# Substitutions in an antibody Fv against a YqcC-like protein

The target is a YqcC-like domain-containing protein from Pseudoalteromonas.

Target sequence: MNSELLIQLDELETCLKATGLWQDEPISAKALTSTEPFCCDTMTFAQWLQFVFLGKMRTMVESGEALPENMAIAPMAEMVLSEHLYFNAVHQCLKNLDNTIAKSA

Starting Fv, with VH and VL each numbered sequentially: VH: QVQLVQSGAEVKKPGSSVKVSCKASGGNFRDSAISWVRQAPGQGLEYLGYIVPSTGVANYNEKFKGRVTITADKSTSTAYMELSSLRSEDTAVYYCARLVYIPGSPDSYAAVWGQGTMVTVSS VL: DVVMTQSPLSLPVTLGQPASISCRSSQSLDNIYDSPLFNWFQQRPGQSPRRLIYKVSNRDSGVPDRFSGSGSGTDFTLKISRVEAEDVGVYYCMQGKNNLATFGQGTKLEIK

Co-folded model of the target and the binder:
């Protein structure tokens, strides 16, 4: 089990909460049926991190599944979150995850 | 109930430094982004920068880059702002604050500002 | 930097009457990825600021429903439907675009 990755996923969740990118309201079941990259047609990137990415990654790590080899989340944040007041903090969390995933692939 | 409690008023000479503390109580410090804002007497609000304690990442208004340092100590739930090379124009009330909505439990339902710390810079 | 311009800077109002404060940004605050980071704050005399409205139109918990926010692009408005004595103070808009928070100059609300 990659315990560093689980710690970093928890750090991302904490950071999303601290920076105002986490929501209490559930996402619709329809939004979760998207087939587009990052569900970009049905939800924001922050919602995708919260409702899709974190849960999926935690499940994969905890089950011992192979991690995606080509995951690059920090570049997506550079495209869609770069003007956010707290971007530097969120970006650092995502860079840390990308680096750890690359080492584990 | 989240509260931000700041250190007391300071009188400083030009060229010196001041370090203001901001202790969070009644809430989760790690679920916060702590910003620093100042208000000169009779004037409006001016943003200095922030820290996100969970990541340790800080960011600064370029106007103050090189003079301001913002840090956090998670073990004491305290953020700090240090301003160096003080000038009379730095005389102001300095606030720490959570400026954005943080969803979740009752301790995150409203933005919180500290009580302010008067810093007076005079010869 | 995004410059935030408030009007009016001084707003005398009779008790029980409505008040309206305008805030204009030097750049559009529209964001295709999320609601604009745009807040309204109230500073009562001798007190620290307090957030009233976040993300343009959402009232914070404990803020009376006589306060409402609206706007998009470059133009934003705070309305108070019926001014009460406790509403005296200075009101500030704030935005967080371009990795920097900036505030309007403030609008001083007074009772006539």
């Amino acid at each position: 089990m990659n315990s560093e990755l689980l710690i970093q996923l928890d750090e991302l969740e904490t950071c999303l909460k601290a920076t105002g990118l986490w929501q209490d309201e559930p996402i619709s079941a329809k939004a979760l049926t998207s087939t587009e990259p990052f569900c970009c047609d049905t939800m924001t990137f922050a919602q995708w991190l919260q409702f899709v990415f974190l849960g999926k990654m935690r499940t994969m790590v905890e089950s011992g599944e192979a991690l995606p080899e080509n995951m690059a989340i920090a570049p997506m944040a550079e495209m869609v979150l770069s003007e956010h007041l707290y971007f530097n903090a969120v970006h650092q969390c995502l860079k840390n995850l990308d680096n750890t995933i690359a080492k584990s692939a | 109930q989240v509260q931000l409690v700041q250190s007391g008023a300071e009188v400083k000479k030009p060229g010196s430094s001041v370090k203001v503390s901001c202790k969070a109580s009644g809430g989760n410090f790690r679920d916060s982004a702590i910003s620093w804002v100042r208000q000169a007497p009779g004037q409006g609000l001016e943003y200095l920068g922030y820290i996100v304690p969970s990541t340790g990442v800080a960011n600064y208004n370029e106007k103050f880059k090189g003079r301001v340092t913002i840090t956090a100590d998670k073990s004491t739930s305290t953020a700090y702002m240090e301003l160096s090379s003080l000038r009379s124009e730095d005389t102001a009330v300095y606030y720490c604050a959570r400026l954005v909505y943080i969803p979740g439990s009752p301790d995150s339902y409203a933005a919180v500002w500290g009580q302010g710390t008067m810093v007076t810079v005079s010869s | 930097d995004v410059v935030m311009t408030q009007s009016p800077l001084s707003l005398p109002v009779t008790l029980g009457q409505p008040a309206s404060i305008s805030c204009r940004s030097s750049q559009s605050l529209d964001n295709i990825y999320d609601s604009p980071l745009f807040n309204w704050f109230q500073q009562r005399p001798g007190q620290s600021p307090r957030r009233l409205i976040y993300k343009v139109s959402n009232r914070d918990s404990g803020v009376p429903d006589r306060f409402s926010g609206s706007g998009s692009g470059t133009d934003f408005t705070l309305k108070i439907s019926r001014v009460e004595a406790e509403d005296v103070g200075v009101y500030y808009c704030m935005q967080g675009k371009n990795n920097l928070a900036t505030f309007g100059q403030g609008t001083k609300l007074e009772i006539k």

Every structure and outcome here is a computed prediction, not a laboratory measurement.

## Round 1: VH V57T

Predicted binding to the target drops with VH V57T. In CDR-H2, valine rests against target helix residues N88, A89 and Q92, whereas threonine loses Q92. The two side chains are similar in shape, so trading a methyl for a hydroxyl probably weakens nonpolar packing. The starting design remains the current lead.

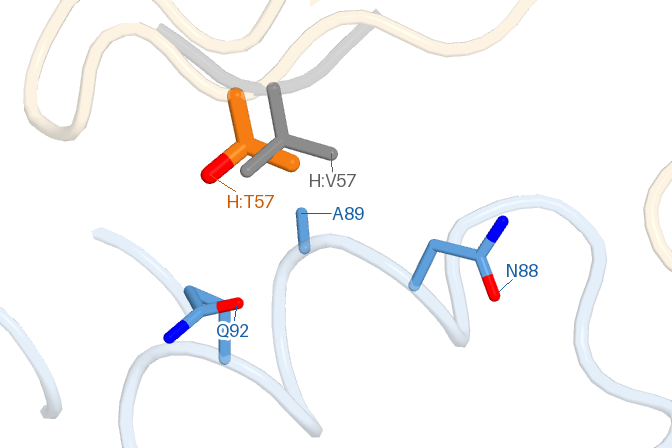
VH V57T beside target N88, A89 and Q92, with the old side chain gray, the new one orange and target residues blue. Only one of the repeated predictions is pictured each time, with dashes for its possible hydrogen bonds; the description keeps to bonds found in a majority of the models.

## Round 2: VL G96L and N99R

When VL G96L and N99R enter CDR-L3, predicted affinity falls sharply. Leucine packs against target L85 but lacks glycine's backbone hydrogen bond to it. Arginine adds packing with target S82 and F87 while losing a bond to the H84 backbone. Larger side chains may disturb the backbone pairing of these loops, though neither substitution is tested alone. Both are dropped.

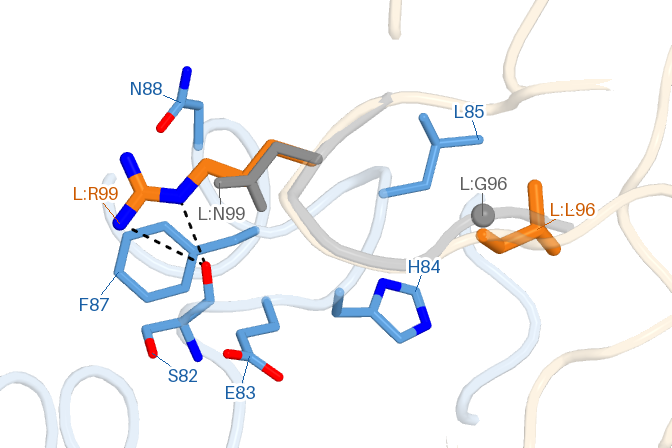
VL G96L and N99R with target S82, E83, H84, L85 and F87.

## Round 3: VL D34T and P36L

The variant with VL D34T and P36L is predicted to bind better. In CDR-L1, the aspartate only grazes target L21, while its threonine replacement lies against target E83. Leucine brushes target G20 and L21, where proline has no lasting contact. Nearby, VL Y33 gains hydrogen bonds to the backbone of target F45 and A46.

Removing a negative charge near a glutamate may help, as may freeing the loop from proline's constraint. The pair is carried forward as the current lead.

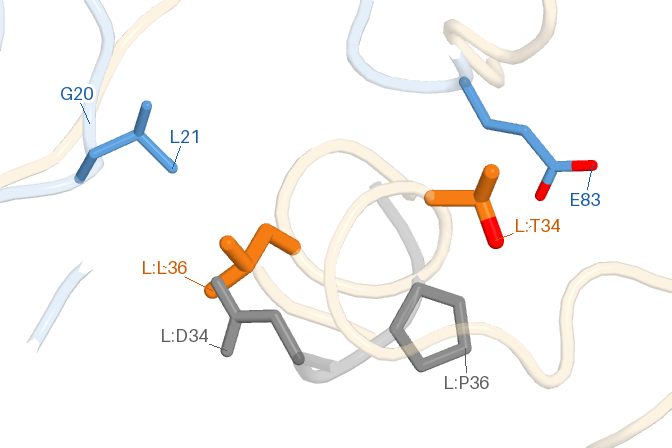
VL D34T and P36L near target G20, L21 and E83, with the old binder laid onto the new pose.

## Round 4: VH D31Y and VL L37F

With VH D31Y and VL L37F, the Fv ranks above the current lead in predicted binding. In CDR-H1, aspartate scarcely reaches the target helix, but tyrosine settles against its T14 and K17. In CDR-L1, phenylalanine meets the same target residues as leucine: H84, L85 and Y86. VL I32 also picks up target T44. The broad rings plausibly cover more surface, although their shares of the gain cannot be separated. Both are kept.

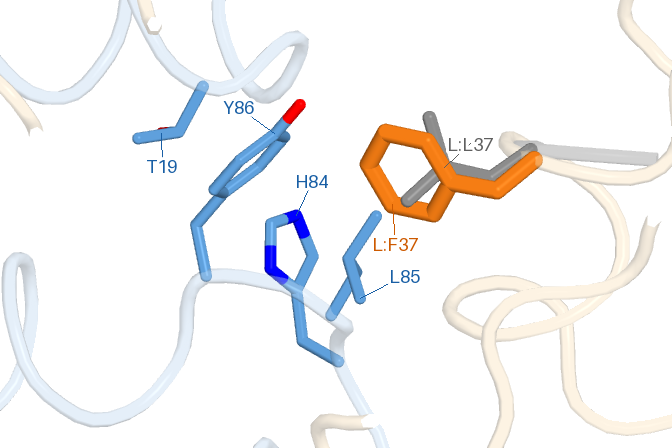
VL L37F with target T19, H84, L85 and Y86.

## Round 5: VH A33M and VL N99M

The Fv carrying VH A33M and VL N99M is predicted to underperform the current lead by a wide margin. Beforehand, the CDR-H1 alanine sits against target Y86, and the CDR-L3 asparagine skims the target loop around H84. The variant cannot be placed reliably on the target, so there are no new contacts to interpret. Crowding by methionine is one possible cause. Neither substitution is retained.

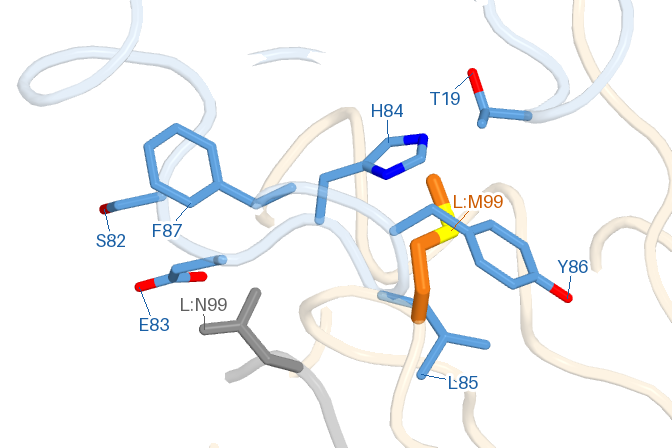
VL N99M near target S82 through F87, with the variant laid onto the earlier design's pose.

## Round 6: VH T55G and VL G96M

Within the Fv, VH T55G and VL G96M greatly decrease predicted affinity. Glycine in CDR-H2 gives up threonine's contact with target C15. Methionine in CDR-L3 turns a glancing contact with target L85 into packing and a backbone hydrogen bond, but VL F37 loses target L85 and Y86. The added bulk may displace a useful neighbor, and the missing threonine may add to the cost. The current lead stands.

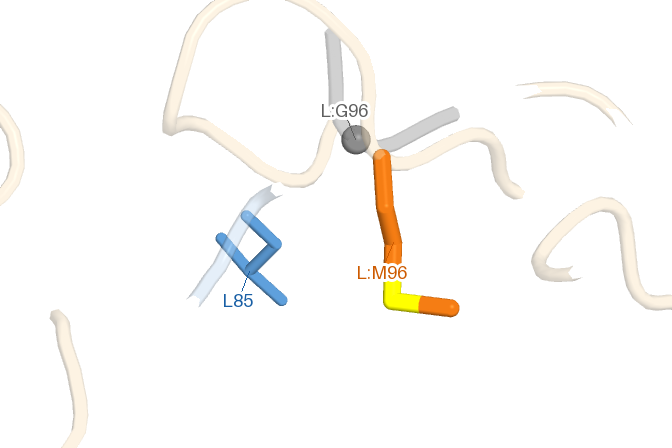
VL G96M beside target L85.

## Round 7: VH Y31I

Computed binding stays level with VH Y31I. Isoleucine preserves this CDR-H1 position's contact with target T14 but not K17. Elsewhere, VH V100 gains target A18 and VH G104 loses its hydrogen bond to target D24. An aromatic ring therefore seems optional here. With no gain from the swap, tyrosine stays.

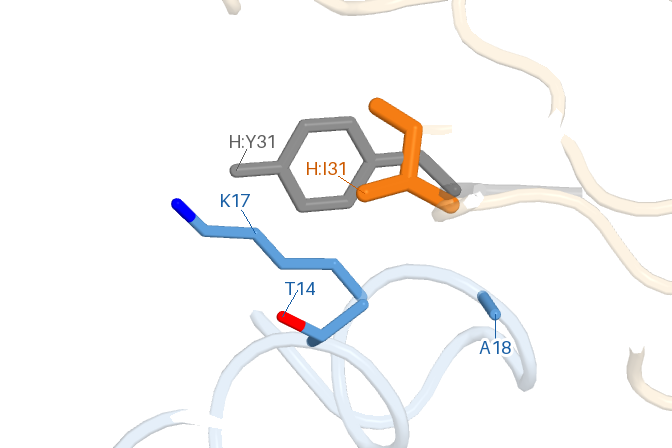
VH Y31I with target T14, K17 and A18.

## Round 8: VL L36V and F37L

When VL L36V and F37L go into CDR-L1, modelled affinity falls steeply. Valine loses leucine's light touch on target G20, L21 and H84. At VL 37, leucine holds target L85 but not H84 or Y86. VL Y33 also loses target L21 and its bond to the F45 backbone, suggesting that the larger pair supports the whole loop. The variant is set aside.

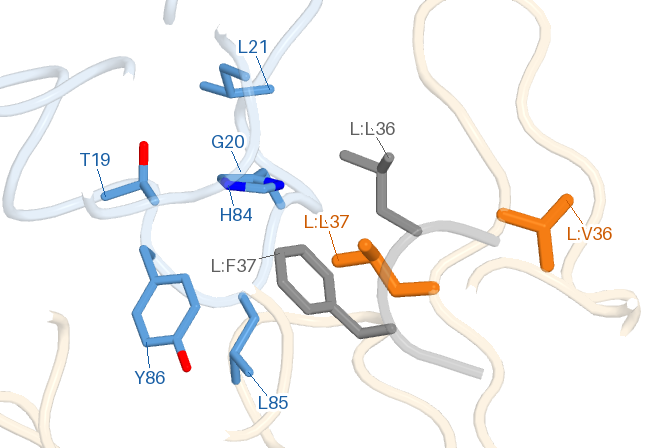
VL L36V and F37L with target G20, L21, H84, L85 and Y86.

## Round 9: VH V52I and V57L

The variant with VH V52I and V57L is expected to bind worse. Both CDR-H2 positions keep their partners: isoleucine touches target A89 and adds Y86, and leucine still meets target N88, A89 and Q92. These local contacts do not explain the decline. VH G104 loses its bond to target D24, but that also happens in round 7 without a penalty. Both valines remain.

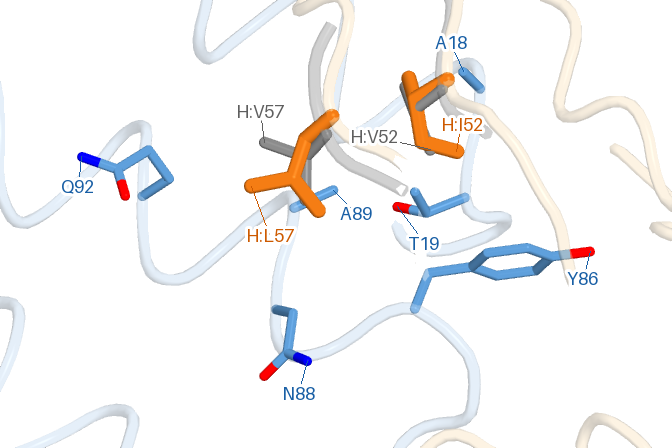
VH V52I and V57L with target Y86, N88, A89 and Q92.

## Round 10: VH L99Y

With VH L99Y, the Fv is predicted to rank above the current lead as a binder. This CDR-H3 leucine has no persistent target contact, whereas tyrosine reaches target G20. Glycine leaves the backbone exposed, which plausibly suits a flat ring. The surroundings also shift: VH Y101 gains target K17 and W22, and VH V52 gains target T19, while VH V100 releases target T19 and Y86. This single substitution accounts for the gain and joins the current lead.

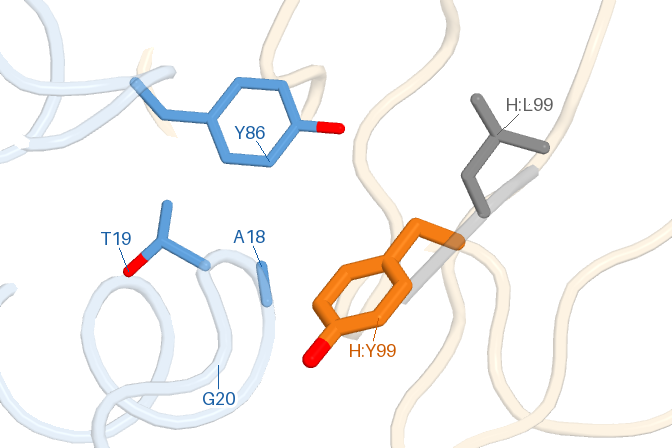
VH L99Y with target A18, T19, G20 and Y86.

## Round 11: VH S32F and S35Y

Carrying VH S32F and S35Y, the Fv falls far short of the current lead in computed binding. The CDR-H1 serines make only marginal contact with target A18 and Y86, respectively, and the rings do no more. Meanwhile, VL G96 loses its backbone bond to target L85, and VL N98 loses its hold on target S82. The extra volume may shift how the Fv sits. Both serines are retained.

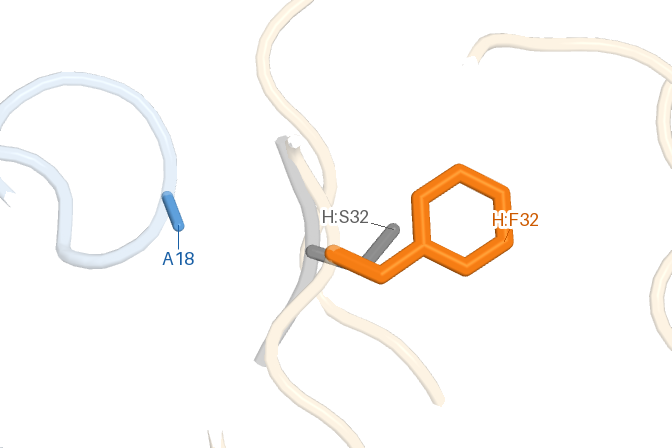
VH S32F beside target A18.

## Round 12: VH V57A and VL L36I

Together, VH V57A and VL L36I decrease predicted affinity. The shorter alanine keeps target N88 and A89 but misses Q92, as threonine does in round 1. Isoleucine loses leucine's faint contacts with target G20, L21 and H84. As in round 8, VL Y33 loses target L21 and the F45 bond, so branching near the backbone at VL 36 may unsettle CDR-L1. Either substitution could be responsible, and neither is kept.

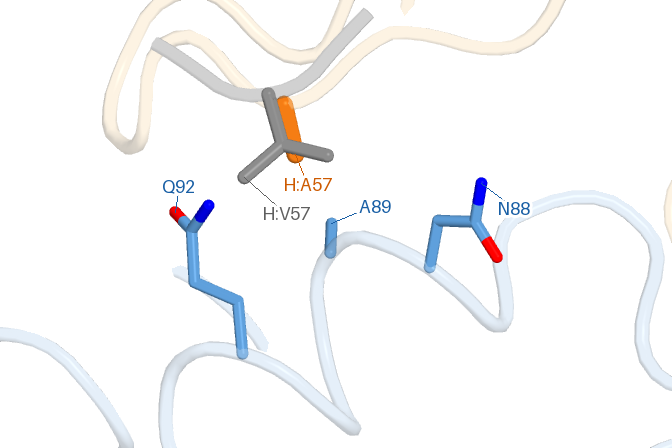
VH V57A with target N88, A89 and Q92.

## Round 13: VH Y109A and VL N99P

Given VH Y109A and VL N99P, predicted binding is about unchanged. Alanine in CDR-H3 removes tyrosine's packing with target K17 and G20 and its bonds to the K17 and W22 backbone. Proline in CDR-L3 removes asparagine's bonds to target H84, L85, F87 and N88. New contacts, including a bond from VH Y50 to the target L85 backbone, may compensate, but they do not readily explain such tolerance. The current lead is retained.

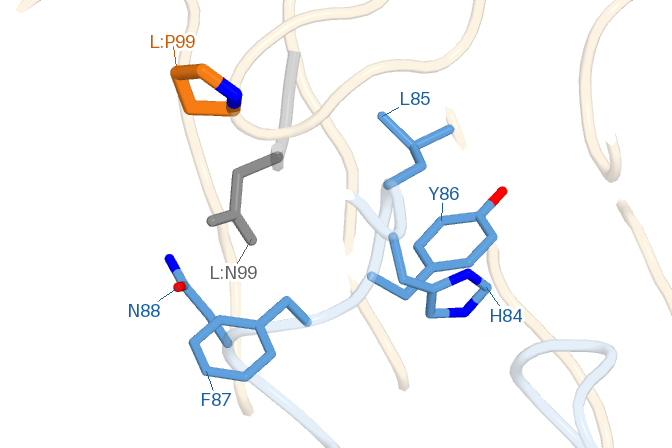
VL N99P alongside target H84 through N88.

## Round 14: VL Y33K

When VL Y33K is introduced, expected affinity holds. The CDR-L1 tyrosine touches target L21, A46, V80, L81 and H84 and bonds to the F45 and A46 backbone. Lysine keeps only target V80 and L81, adding a bond to the V80 backbone. Its long hydrocarbon stem and polar tip may partly stand in for the ring and hydroxyl. Tyrosine stays in the current lead.

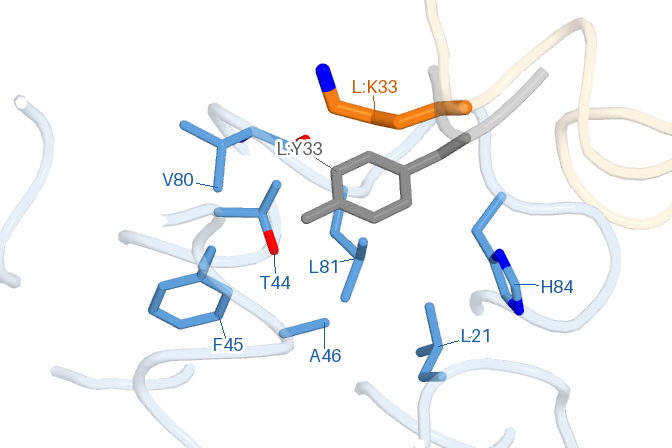
VL Y33K with target L21, F45, A46, V80, L81 and H84.

## Round 15: VH S108T and VL A101L

The variant with VH S108T and VL A101L is predicted to bind about as well as the current lead. Threonine in CDR-H3 loses serine's hydrogen bond to target D24 and only skims W22 and D24. Leucine in CDR-L3 packs against target L85 more fully than alanine does, but VL G96 loses its backbone bond there. Gains and losses may cancel, and the pair is not adopted.

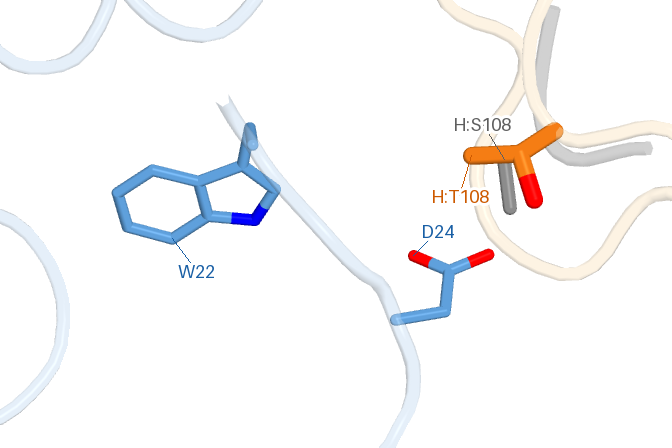
VH S108T with target W22 and D24.

## The final design

The best design is the round 10 lead, combining VH D31Y and L99Y with VL D34T, P36L and L37F. Its predicted binding is far better than the starting design's, and its interface is modelled with confidence.

Final sequence: VH: QVQLVQSGAEVKKPGSSVKVSCKASGGNFRYSAISWVRQAPGQGLEYLGYIVPSTGVANYNEKFKGRVTITADKSTSTAYMELSSLRSEDTAVYYCARYVYIPGSPDSYAAVWGQGTMVTVSS VL: DVVMTQSPLSLPVTLGQPASISCRSSQSLDNIYTSLFFNWFQQRPGQSPRRLIYKVSNRDSGVPDRFSGSGSGTDFTLKISRVEAEDVGVYYCMQGKNNLATFGQGTKLEIK

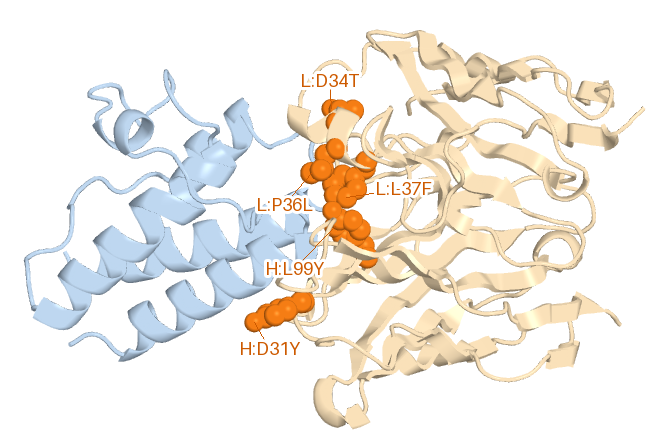
The final complex, with the target pale blue, the binder pale orange and side chains that differ from the start as orange spheres.

## What this target wants from a binder

Along the target's S82 to Y86 loop, the predictions favor close backbone pairing with CDR-L3, glycine at VL 96, and phenylalanine at VL 37 supported by leucine at VL 36. Acidic target E83 takes a salt bridge from VL K97 and a hydrogen bond from VL T34. Target Y86 also rests against VH A33, Y50 and V52.

On the target's T14 to G20 stretch, they favor tyrosine at VH 99 and accept tyrosine or isoleucine at VH 31, with VH T55 covering target C15. Against target N88, A89 and Q92, the compact, nonpolar VH V57 fares best among the residues tried.

The predictions disfavor variants with added bulk at VL 96 or VH 32, 33 and 35, or with smaller residues at VL 36 and 37, although all this evidence comes from paired substitutions. Extensive contact does not by itself make a residue essential: variants replacing VL Y33, or VH Y109 and VL N99 together, keep about the same predicted binding.